# A Minibinder and a PF13356 Domain, Side Chain by Side Chain

The starting design is a 65-residue helical minibinder that lays its first helix across a helical surface of its target, a PF13356 domain protein from Enterobacterales.

Target sequence: MALTDAKVRAAKPLDKSYKLTDGDGMHLMVHTNGSKYWRLQYRFGGKQKMLALGVYPDISLAEAREKRDAARKLIANGFDPSEKRKEVKEEQQKEFNTFEKVARDWHATNKKWSEGHSNRVLKSLEDNIFATLGKRNIVELKTCDLLEPIKAVEVSGRLEVAARLQQRVTAIMRYAVQSGLIDFTKLT

Starting binder: SLAAQIDEIFGLLFKFTRKKGGSEAFDEEFDAMVREFRKMPGFSPELEPLRQKFLDDYDEAKERQ

Co-folded model of the target and the binder:
């Protein structure tokens, strides 16, 4: 059954992430933290592939359907929409998708957080992460780069803060991949 | 799920990077985690290159021990 705006808006996080199917290969993935991601699953050249279409509510149900339909049109004409996006992403990537930009976009998606918790999470990233990683293009970052500021917090003796920061950095990188901003193969 | 697979790989990548930077030898706990990871079925095609790259890097690091 196709989704409605009401169902998308009302979807609540559960203990495990889950999918709500709209049709023609598209679903909304609802993460445990309440983030909602549009994804298109498709076959191309005999292989199963997945295309990230964006994040709700920045990308509405109607906009997600438009992106799905455009991608399906490319597939019907013999083109891989993932390859097309890679070309566009390469043109945009270094100035538009800094780690800080992506982290702030991710932070804005966490709408179930209290104002106080929301502010503390962002402040912690500002204080501990952004000075070293913030202006870096997210596609250039490797795992050792991501760990560097976290290890600095560990050395200062704030182990619980460091553990939480590692969880946040992981969530930010997951958001980036699911939003179609990076390819995991460059992280190592 | 894709999200769970992403979380699994990041967990291993962070542990691998920490151990490579701080120890010459991986402990049995980590080696067991990698063995279980290698057996996992149904990895998303999008993540398979990262999975293989990680396993190759781990194997190379183990050979140097």
């Amino acid at each position: 059954m196709a989704l409605t705006d009401a169902k998308v808006r009302a979807a609540k996080p559960l203990d495990k992430s889950y999918k709500l199917t709209d049709g023609d290969g598209m679903h909304l993935m609802v993460h445990t933290n309440g983030s909602k991601y549009w994804r298109l699953q498709y076959r191309f050249g005999g292989k199963q592939k997945m295309l990230a279409l964006g994040v709700y509510p920045d990308i509405s149900l109607a906009e997600a359907r438009e992106k799905r339909d455009a991608a399906r049109k490319l597939i019907a004409n013999g083109f891989d929409p993932s390859e097309k996006r890679k070309e566009v992403k390469e043109e945009q990537q270094k100035e538009f998708n800094t780690f800080e930009k992506v982290a702030r976009d991710w932070h804005a998606t966490n709408k179930k957080w209290s104002e106080g918790h929301s502010n503390r999470v962002l402040k912690s990233l500002e204080d501990n992460i952004f000075a070293t990683l913030g202006k870096r293009n997210i596609v250039e970052l490797k795992t050792c780069d991501l760990l560097e500021p976290i290890k600095a917090v560990e050395v200062s003796g704030r182990l619980e803060v460091a553990a939480r920061l590692q969880q946040r950095v992981t969530a930010i990188m997951r958001y980036a991949v699911q939003s179609g901003l990076i390819d995991f193969t460059k992280l190592t | 799920s894709l999200a769970a697979q992403i979380d699994e790989i990041f967990g291993l990548l962070f542990k691998f990077t920490r151990k490579k930077g701080g120890s010459e030898a991986f402990d049995e706990e980590f080696d067991a985690m990698v063995r279980e990871f290698r057996k996992m079925p149904g990895f998303s095609p999008e993540l398979e290159p990262l999975r293989q790259k990680f396993l190759d890097d781990y194997d190379e690091a183990k050979e140097r021990q």

All structures and binding outcomes here are computed, not measured.

On the binder's first helix, Ile6 and Phe10 cover a patch that includes the target's Met173, Val177 and Phe184, while Asp7 forms a salt bridge with target Arg174. Further along, Phe14, Thr17 and Arg18 gather around target Leu147. From the third helix, Leu47 and Leu50 lean on target Phe184.

Each round makes changes to the current lead, the best binder so far.

## The first helix and the surface around target Leu147

Should Phe14Met, Thr17Ile and Arg18Glu be a priority when choosing binders to make? No, predicted binding falls sharply. In the starting design, Phe14 rests against the target's Thr143, Leu146, Leu147 and Gln166, and Arg18 pairs with target Glu154. Glutamate at 18 could turn that attraction into repulsion, but the variant cannot be placed reliably, so this is an inference.

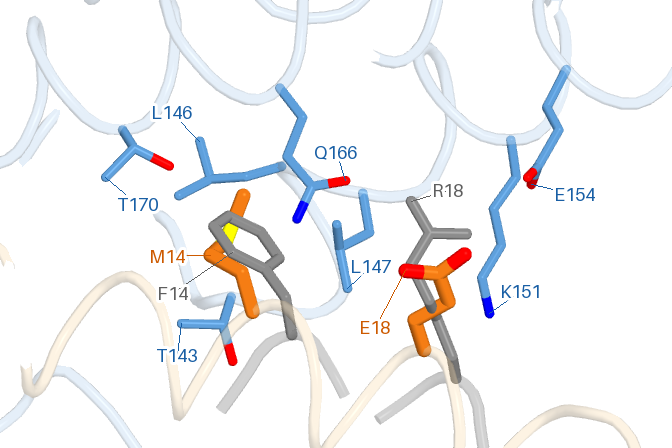
Phe14Met and Arg18Glu, with old side chains in gray, new ones in orange, and target residues including Leu147, Glu154 and Gln166 in blue. These views use one predicted model apiece and draw its polar contacts as dashes; some don't hold up in repeat predictions, and the text doesn't count them.

Would a variant with Ile6Phe, Phe14Ile and Glu46Asp bind less well than the current lead? Yes, it is predicted to. Ile6 normally nestles among the target's Arg174, Val177, Gln178 and Phe184, while Glu46 has no lasting contact. A ring may crowd position 6 and isoleucine may underfill position 14, though no dependable structure shows it.

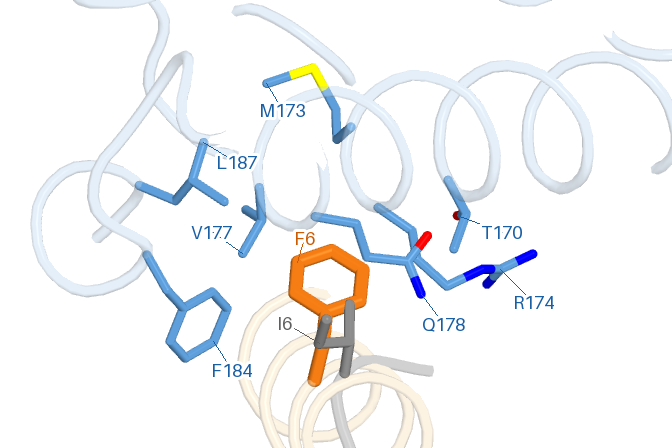
Ile6Phe beside the target's Arg174, Val177, Gln178 and Phe184.

After Thr17Ile, Arg18Tyr and Met33Arg, does the binder attach better? No, it is expected to attach less well. Thr17 ordinarily fits against the target's Thr143, Cys144 and Leu147, and Met33, on the second helix, has no stable partner on the target. The new pose is uncertain, but tyrosine cannot supply Arg18's salt bridge.

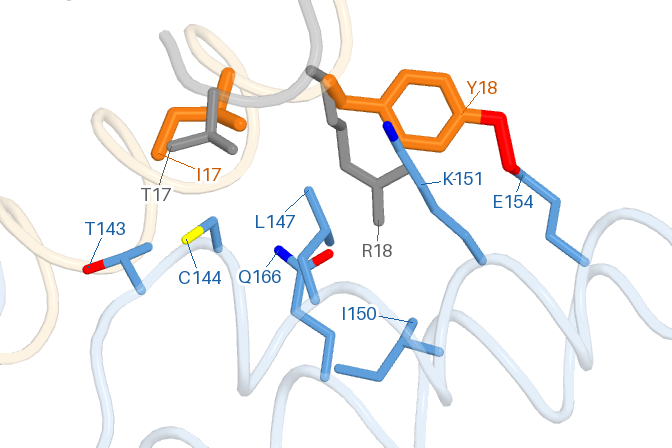
Arg18Tyr and Thr17Ile near the target's Thr143, Cys144, Leu147 and Glu154.

Do Ile6Asn, Phe14Asn and Lys53Arg deserve priority? No, computed binding drops steeply. Lys53 only grazes target Thr188 beforehand, so the likelier cause is putting polar asparagine in place of well-packed hydrophobic side chains at 6 and 14. The variant's own contacts are unresolved.

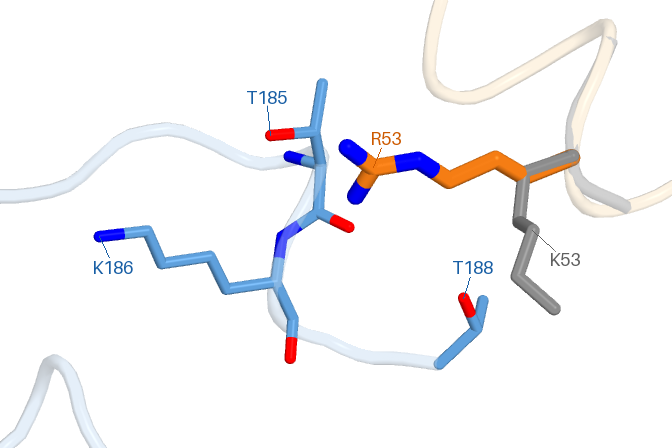
Lys53Arg, overlaid on the earlier design's pose, near the target's Thr185, Lys186 and Thr188.

Would Phe14Ile, Thr17Trp and Arg18Tyr weaken binding? Yes, by a wide margin in the prediction. All the replaced side chains touch target Leu147, and the variant finds no convincing fit. Reshaping that cluster while removing its positive charge probably spoils the match. The starting design remains the current lead.

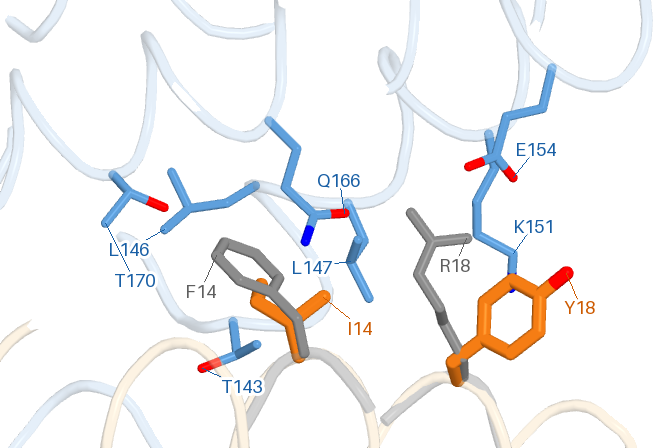
Arg18Tyr and Phe14Ile, overlaid on the earlier design's pose, with the target's Leu146, Leu147, Glu154 and Gln166.

## From target Lys151 to target Phe184

Does the binder attach better with Phe10Leu, Gly21Glu and Met33Lys? Yes, modelled binding improves, and this becomes the current lead. Phe10 touches the target's Thr170, Met173, Phe184 and Leu187, whereas the smaller leucine keeps only Thr170. Glu21 adds a salt bridge to target Lys151 where glycine offers nothing, and Thr17 gains a hydrogen bond to target Thr143. Lys33 stays out of the interface. The new polar links plausibly help, but no single change can take the credit.

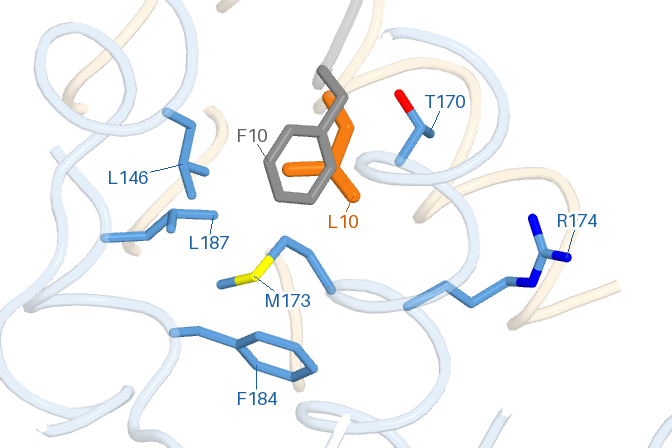
Phe10Leu among the target's Thr170, Met173, Phe184 and Leu187.

Is a binder with Leu10Phe, Phe14Leu and Arg18Tyr worth prioritizing? No, its predicted binding is far weaker. It swaps out the leucine on target Thr170, the ring on target Leu146 and the charge facing target Glu154. With no trustworthy pose, the contacts cannot say which matters most.

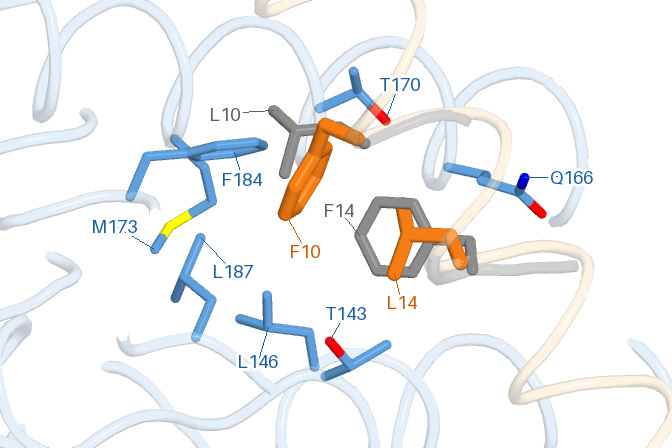
Phe14Leu and Leu10Phe with the target's Leu146, Gln166, Thr170 and Met173.

Would the Ala3Gly and Leu50Ala variant bind less well? No, it is predicted to bind far better, and both changes carry forward. Position 3 brushes the target's Arg174 and Gln178 either way. Leu50 has only a glancing contact with target Phe184 by this stage, yet the smaller Ala50 packs against it. Binder Ile9 also reaches that ring, and Leu10 gains target Arg174. Trimming bulk may let the helices settle closer, although the two changes are not tested apart.

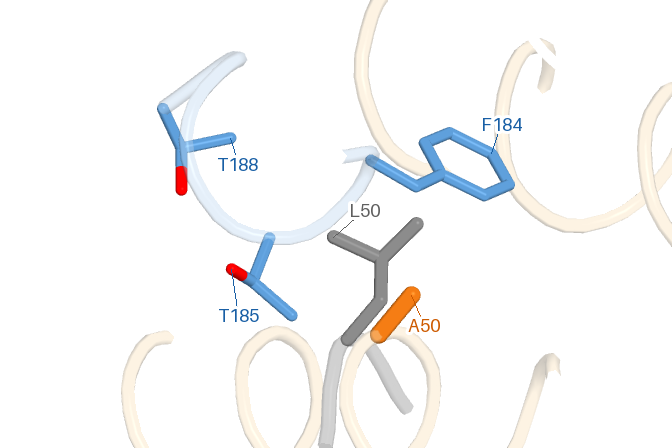
Leu50Ala next to the target's Phe184, Thr185 and Thr188.

After Leu13Phe, Phe14Leu and Glu21Gly, is attachment any better? No, it is computed to be much worse. Phe13 keeps leucine's contact with target Thr188 but loses Thr143. Leu14 falls short of the target's Leu146 and Thr170, and Gly21 gives up the salt bridge. Leu10 also slips off the target's Met173 and Arg174, suggesting that the disturbance spreads along the helix.

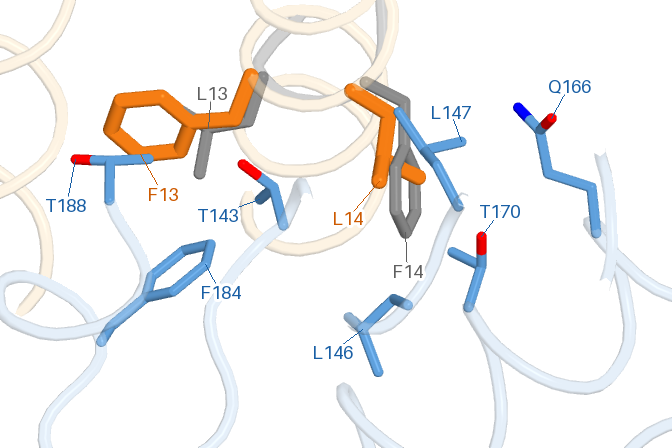
Phe14Leu and Leu13Phe facing the target's Thr143, Leu146, Leu147 and Thr188.

Should Leu10Phe, Leu12Phe and Arg18Tyr move up the list to make? No, expected binding falls. Phe10 trades target Arg174 for Leu187, and position 12 engages the target in neither form. Tyr18 packs on the target's Leu147 and Lys151 and hydrogen-bonds to Glu154, but arginine's salt bridge and its hydrogen bond to target Gln166 are gone. A neutral side chain may be a poorer partner for that acidic spot.

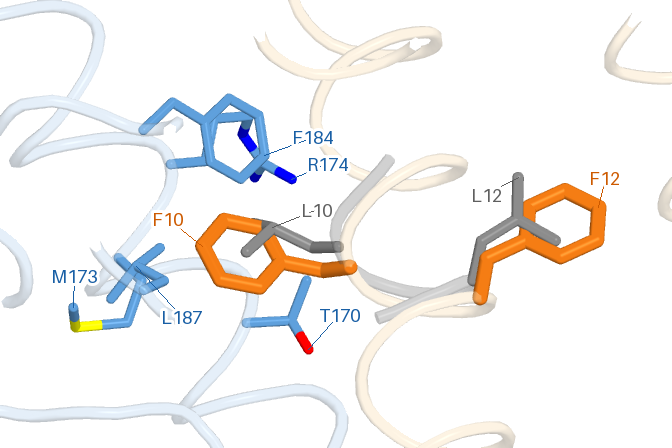
Leu10Phe and Leu12Phe with the target's Thr170, Met173, Arg174 and Leu187.

Would Asp7Leu with Leu10Tyr bind less well than the current lead? Yes, far less well, according to the prediction. Leu7 touches the target's Thr170 and Arg174 but cannot pair with the arginine's charge as aspartate does. Tyr10 reaches target Leu187 while losing Arg174 and Phe184, and its hydroxyl may suit this largely nonpolar patch poorly. Hydrogen bonds from binder Thr17 and Lys53 also disappear.

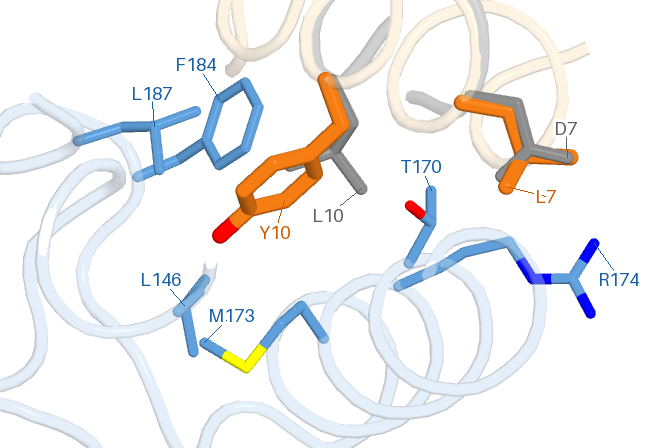
Leu10Tyr and Asp7Leu beside the target's Thr170, Met173, Arg174 and Phe184.

## The rim and the core of the interface

Do Leu2Glu, Gly11Asn and Glu46Arg help the binder attach? Yes, predicted binding rises, making this the current lead. Unlike the glutamate it replaces, the long Arg46 can donate a hydrogen bond, and it reaches the backbone of target Val177. Glu2 loses a faint contact with target Gln178, and Asn11 gains one with target Thr170. The hydrogen bond is the most visible explanation, though the other changes may contribute.

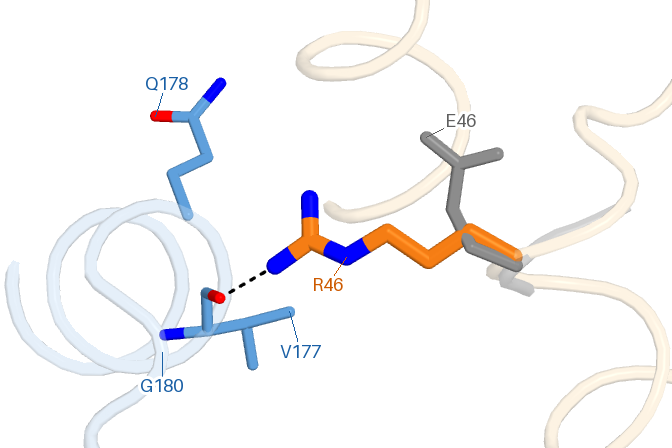
Glu46Arg near the target's Val177, Gln178 and Gly180.

Should Leu10Ala, Asn11Thr and Thr17Asn get priority? No, modelled binding falls a long way. Ala10 merely skims the target's Thr170 and Phe184, probably leaving leucine's space unfilled, and Thr11 loses the light touch on Thr170. Asn17 still meets target Thr143, but without the hydrogen bond or the packing on Cys144 and Leu147 that threonine's hydroxyl and methyl groups allow.

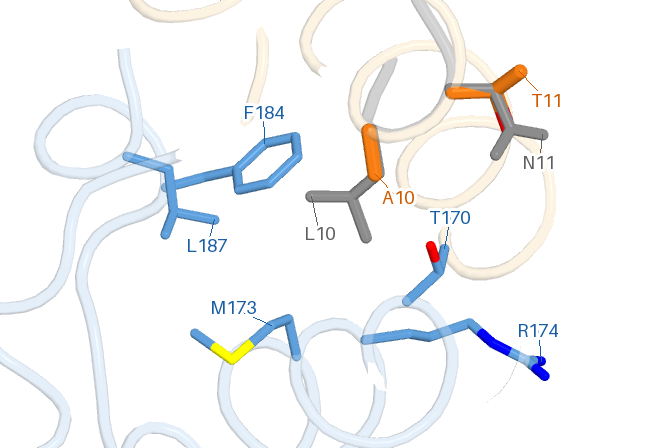
Leu10Ala and Asn11Thr with the target's Thr170, Met173, Arg174 and Phe184.

Would Ile6Leu, Leu10Met and Arg46Ser give a weaker binder? Yes, a much weaker one is predicted. Leu6 keeps isoleucine's neighbors, but Met10 loses the target's Met173 and Arg174, and the short Ser46 misses the backbone of target Val177. Binder Leu47 also comes off target Phe184. Side-chain shape and reach seem to matter even when hydrophobic character is preserved.

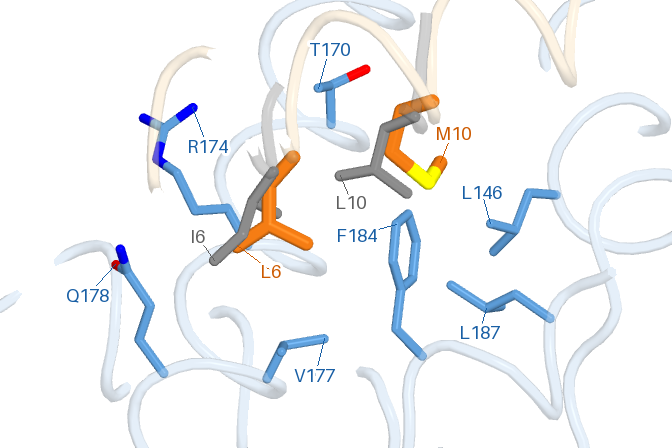
Leu10Met and Ile6Leu among the target's Thr170, Arg174, Val177 and Phe184.

With Phe43Leu and Asp57Leu, does the binder attach better? No, computed binding is about as before, so the current lead stays. Position 43 sits in a loop and holds no target contact with either residue. Leu57 packs on target Thr188, which aspartate only brushes, but this extra contact at the edge brings no evident net gain.

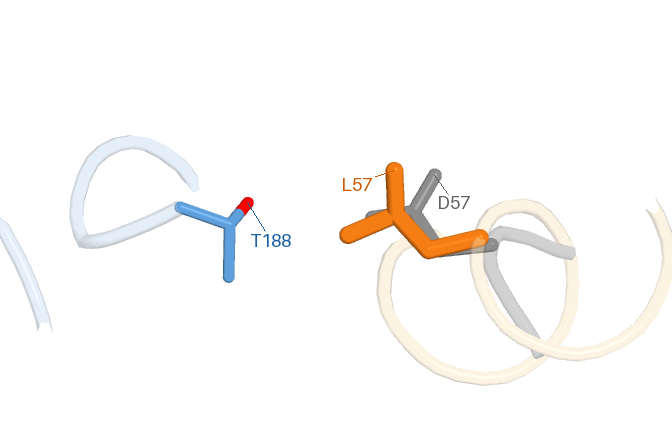
Asp57Leu beside the target's Thr188.

Are Phe14Arg, Arg18Met and Glu21Tyr changes to prioritize? No, predicted binding declines heavily. Arg14 brings charge to a hydrophobic site, keeping the target's Leu147 and Gln166 but losing Thr143, Leu146 and Thr170. Met18 scarcely reaches target Leu147, and Tyr21 finds no steady partner. The salt bridges to the target's Glu154 and Lys151 vanish, which likely compounds the lost packing.

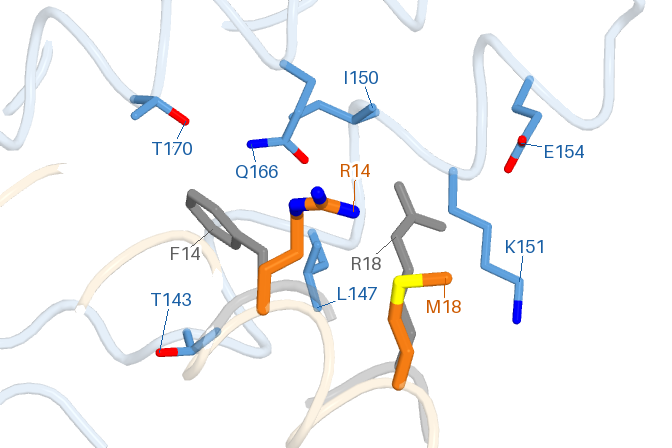
Phe14Arg and Arg18Met near the target's Thr143, Leu147, Glu154 and Gln166.

## The whole interface

The best design overall comes from the round that introduces Leu2Glu, Gly11Asn and Glu46Arg, and it also carries Ala3Gly, Phe10Leu, Gly21Glu, Met33Lys and Leu50Ala. It is predicted to bind far better than the start, with a confidently modelled interface.

Final binder: SEGAQIDEILNLLFKFTRKKEGSEAFDEEFDAKVREFRKMPGFSPRLEPARQKFLDDYDEAKERQ

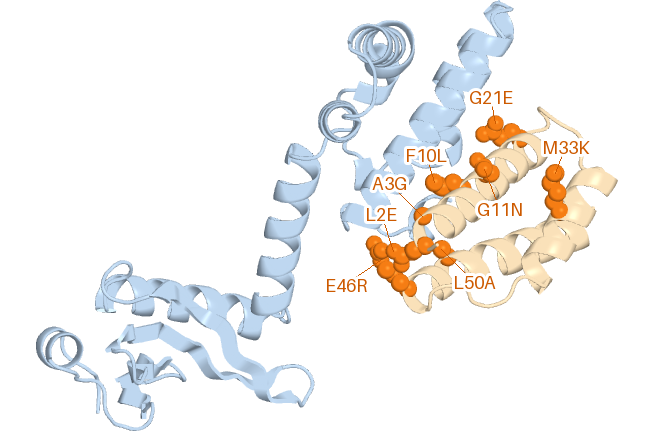
The final complex, with the target in pale blue, the binder in pale orange and side chains that differ from the start as orange spheres.

Because the changes come in groups, the preferences at individual positions are inferences. The predictions favor a closely fitted hydrophobic stripe on the binder's first helix: isoleucine at 6 by target Val177, leucine at 10 by the target's Thr170 and Met173, and phenylalanine at 14 on the target's Leu146 and Leu147. Threonine at 17 extends the stripe and hydrogen-bonds to target Thr143.

Around it, they favor complementary charges, with binder Asp7, Arg18 and Glu21 facing the target's Arg174, Glu154 and Lys151, respectively. On the third helix, they favor a small residue at 50, joining Ile9 and Leu47 against target Phe184, and a long hydrogen-bond donor at 46.

The combinations to avoid, by these predictions, are those that replace Ile6, Phe14 or Thr17, remove a salt bridge, or exchange Leu10 for something bulkier, smaller or more flexible.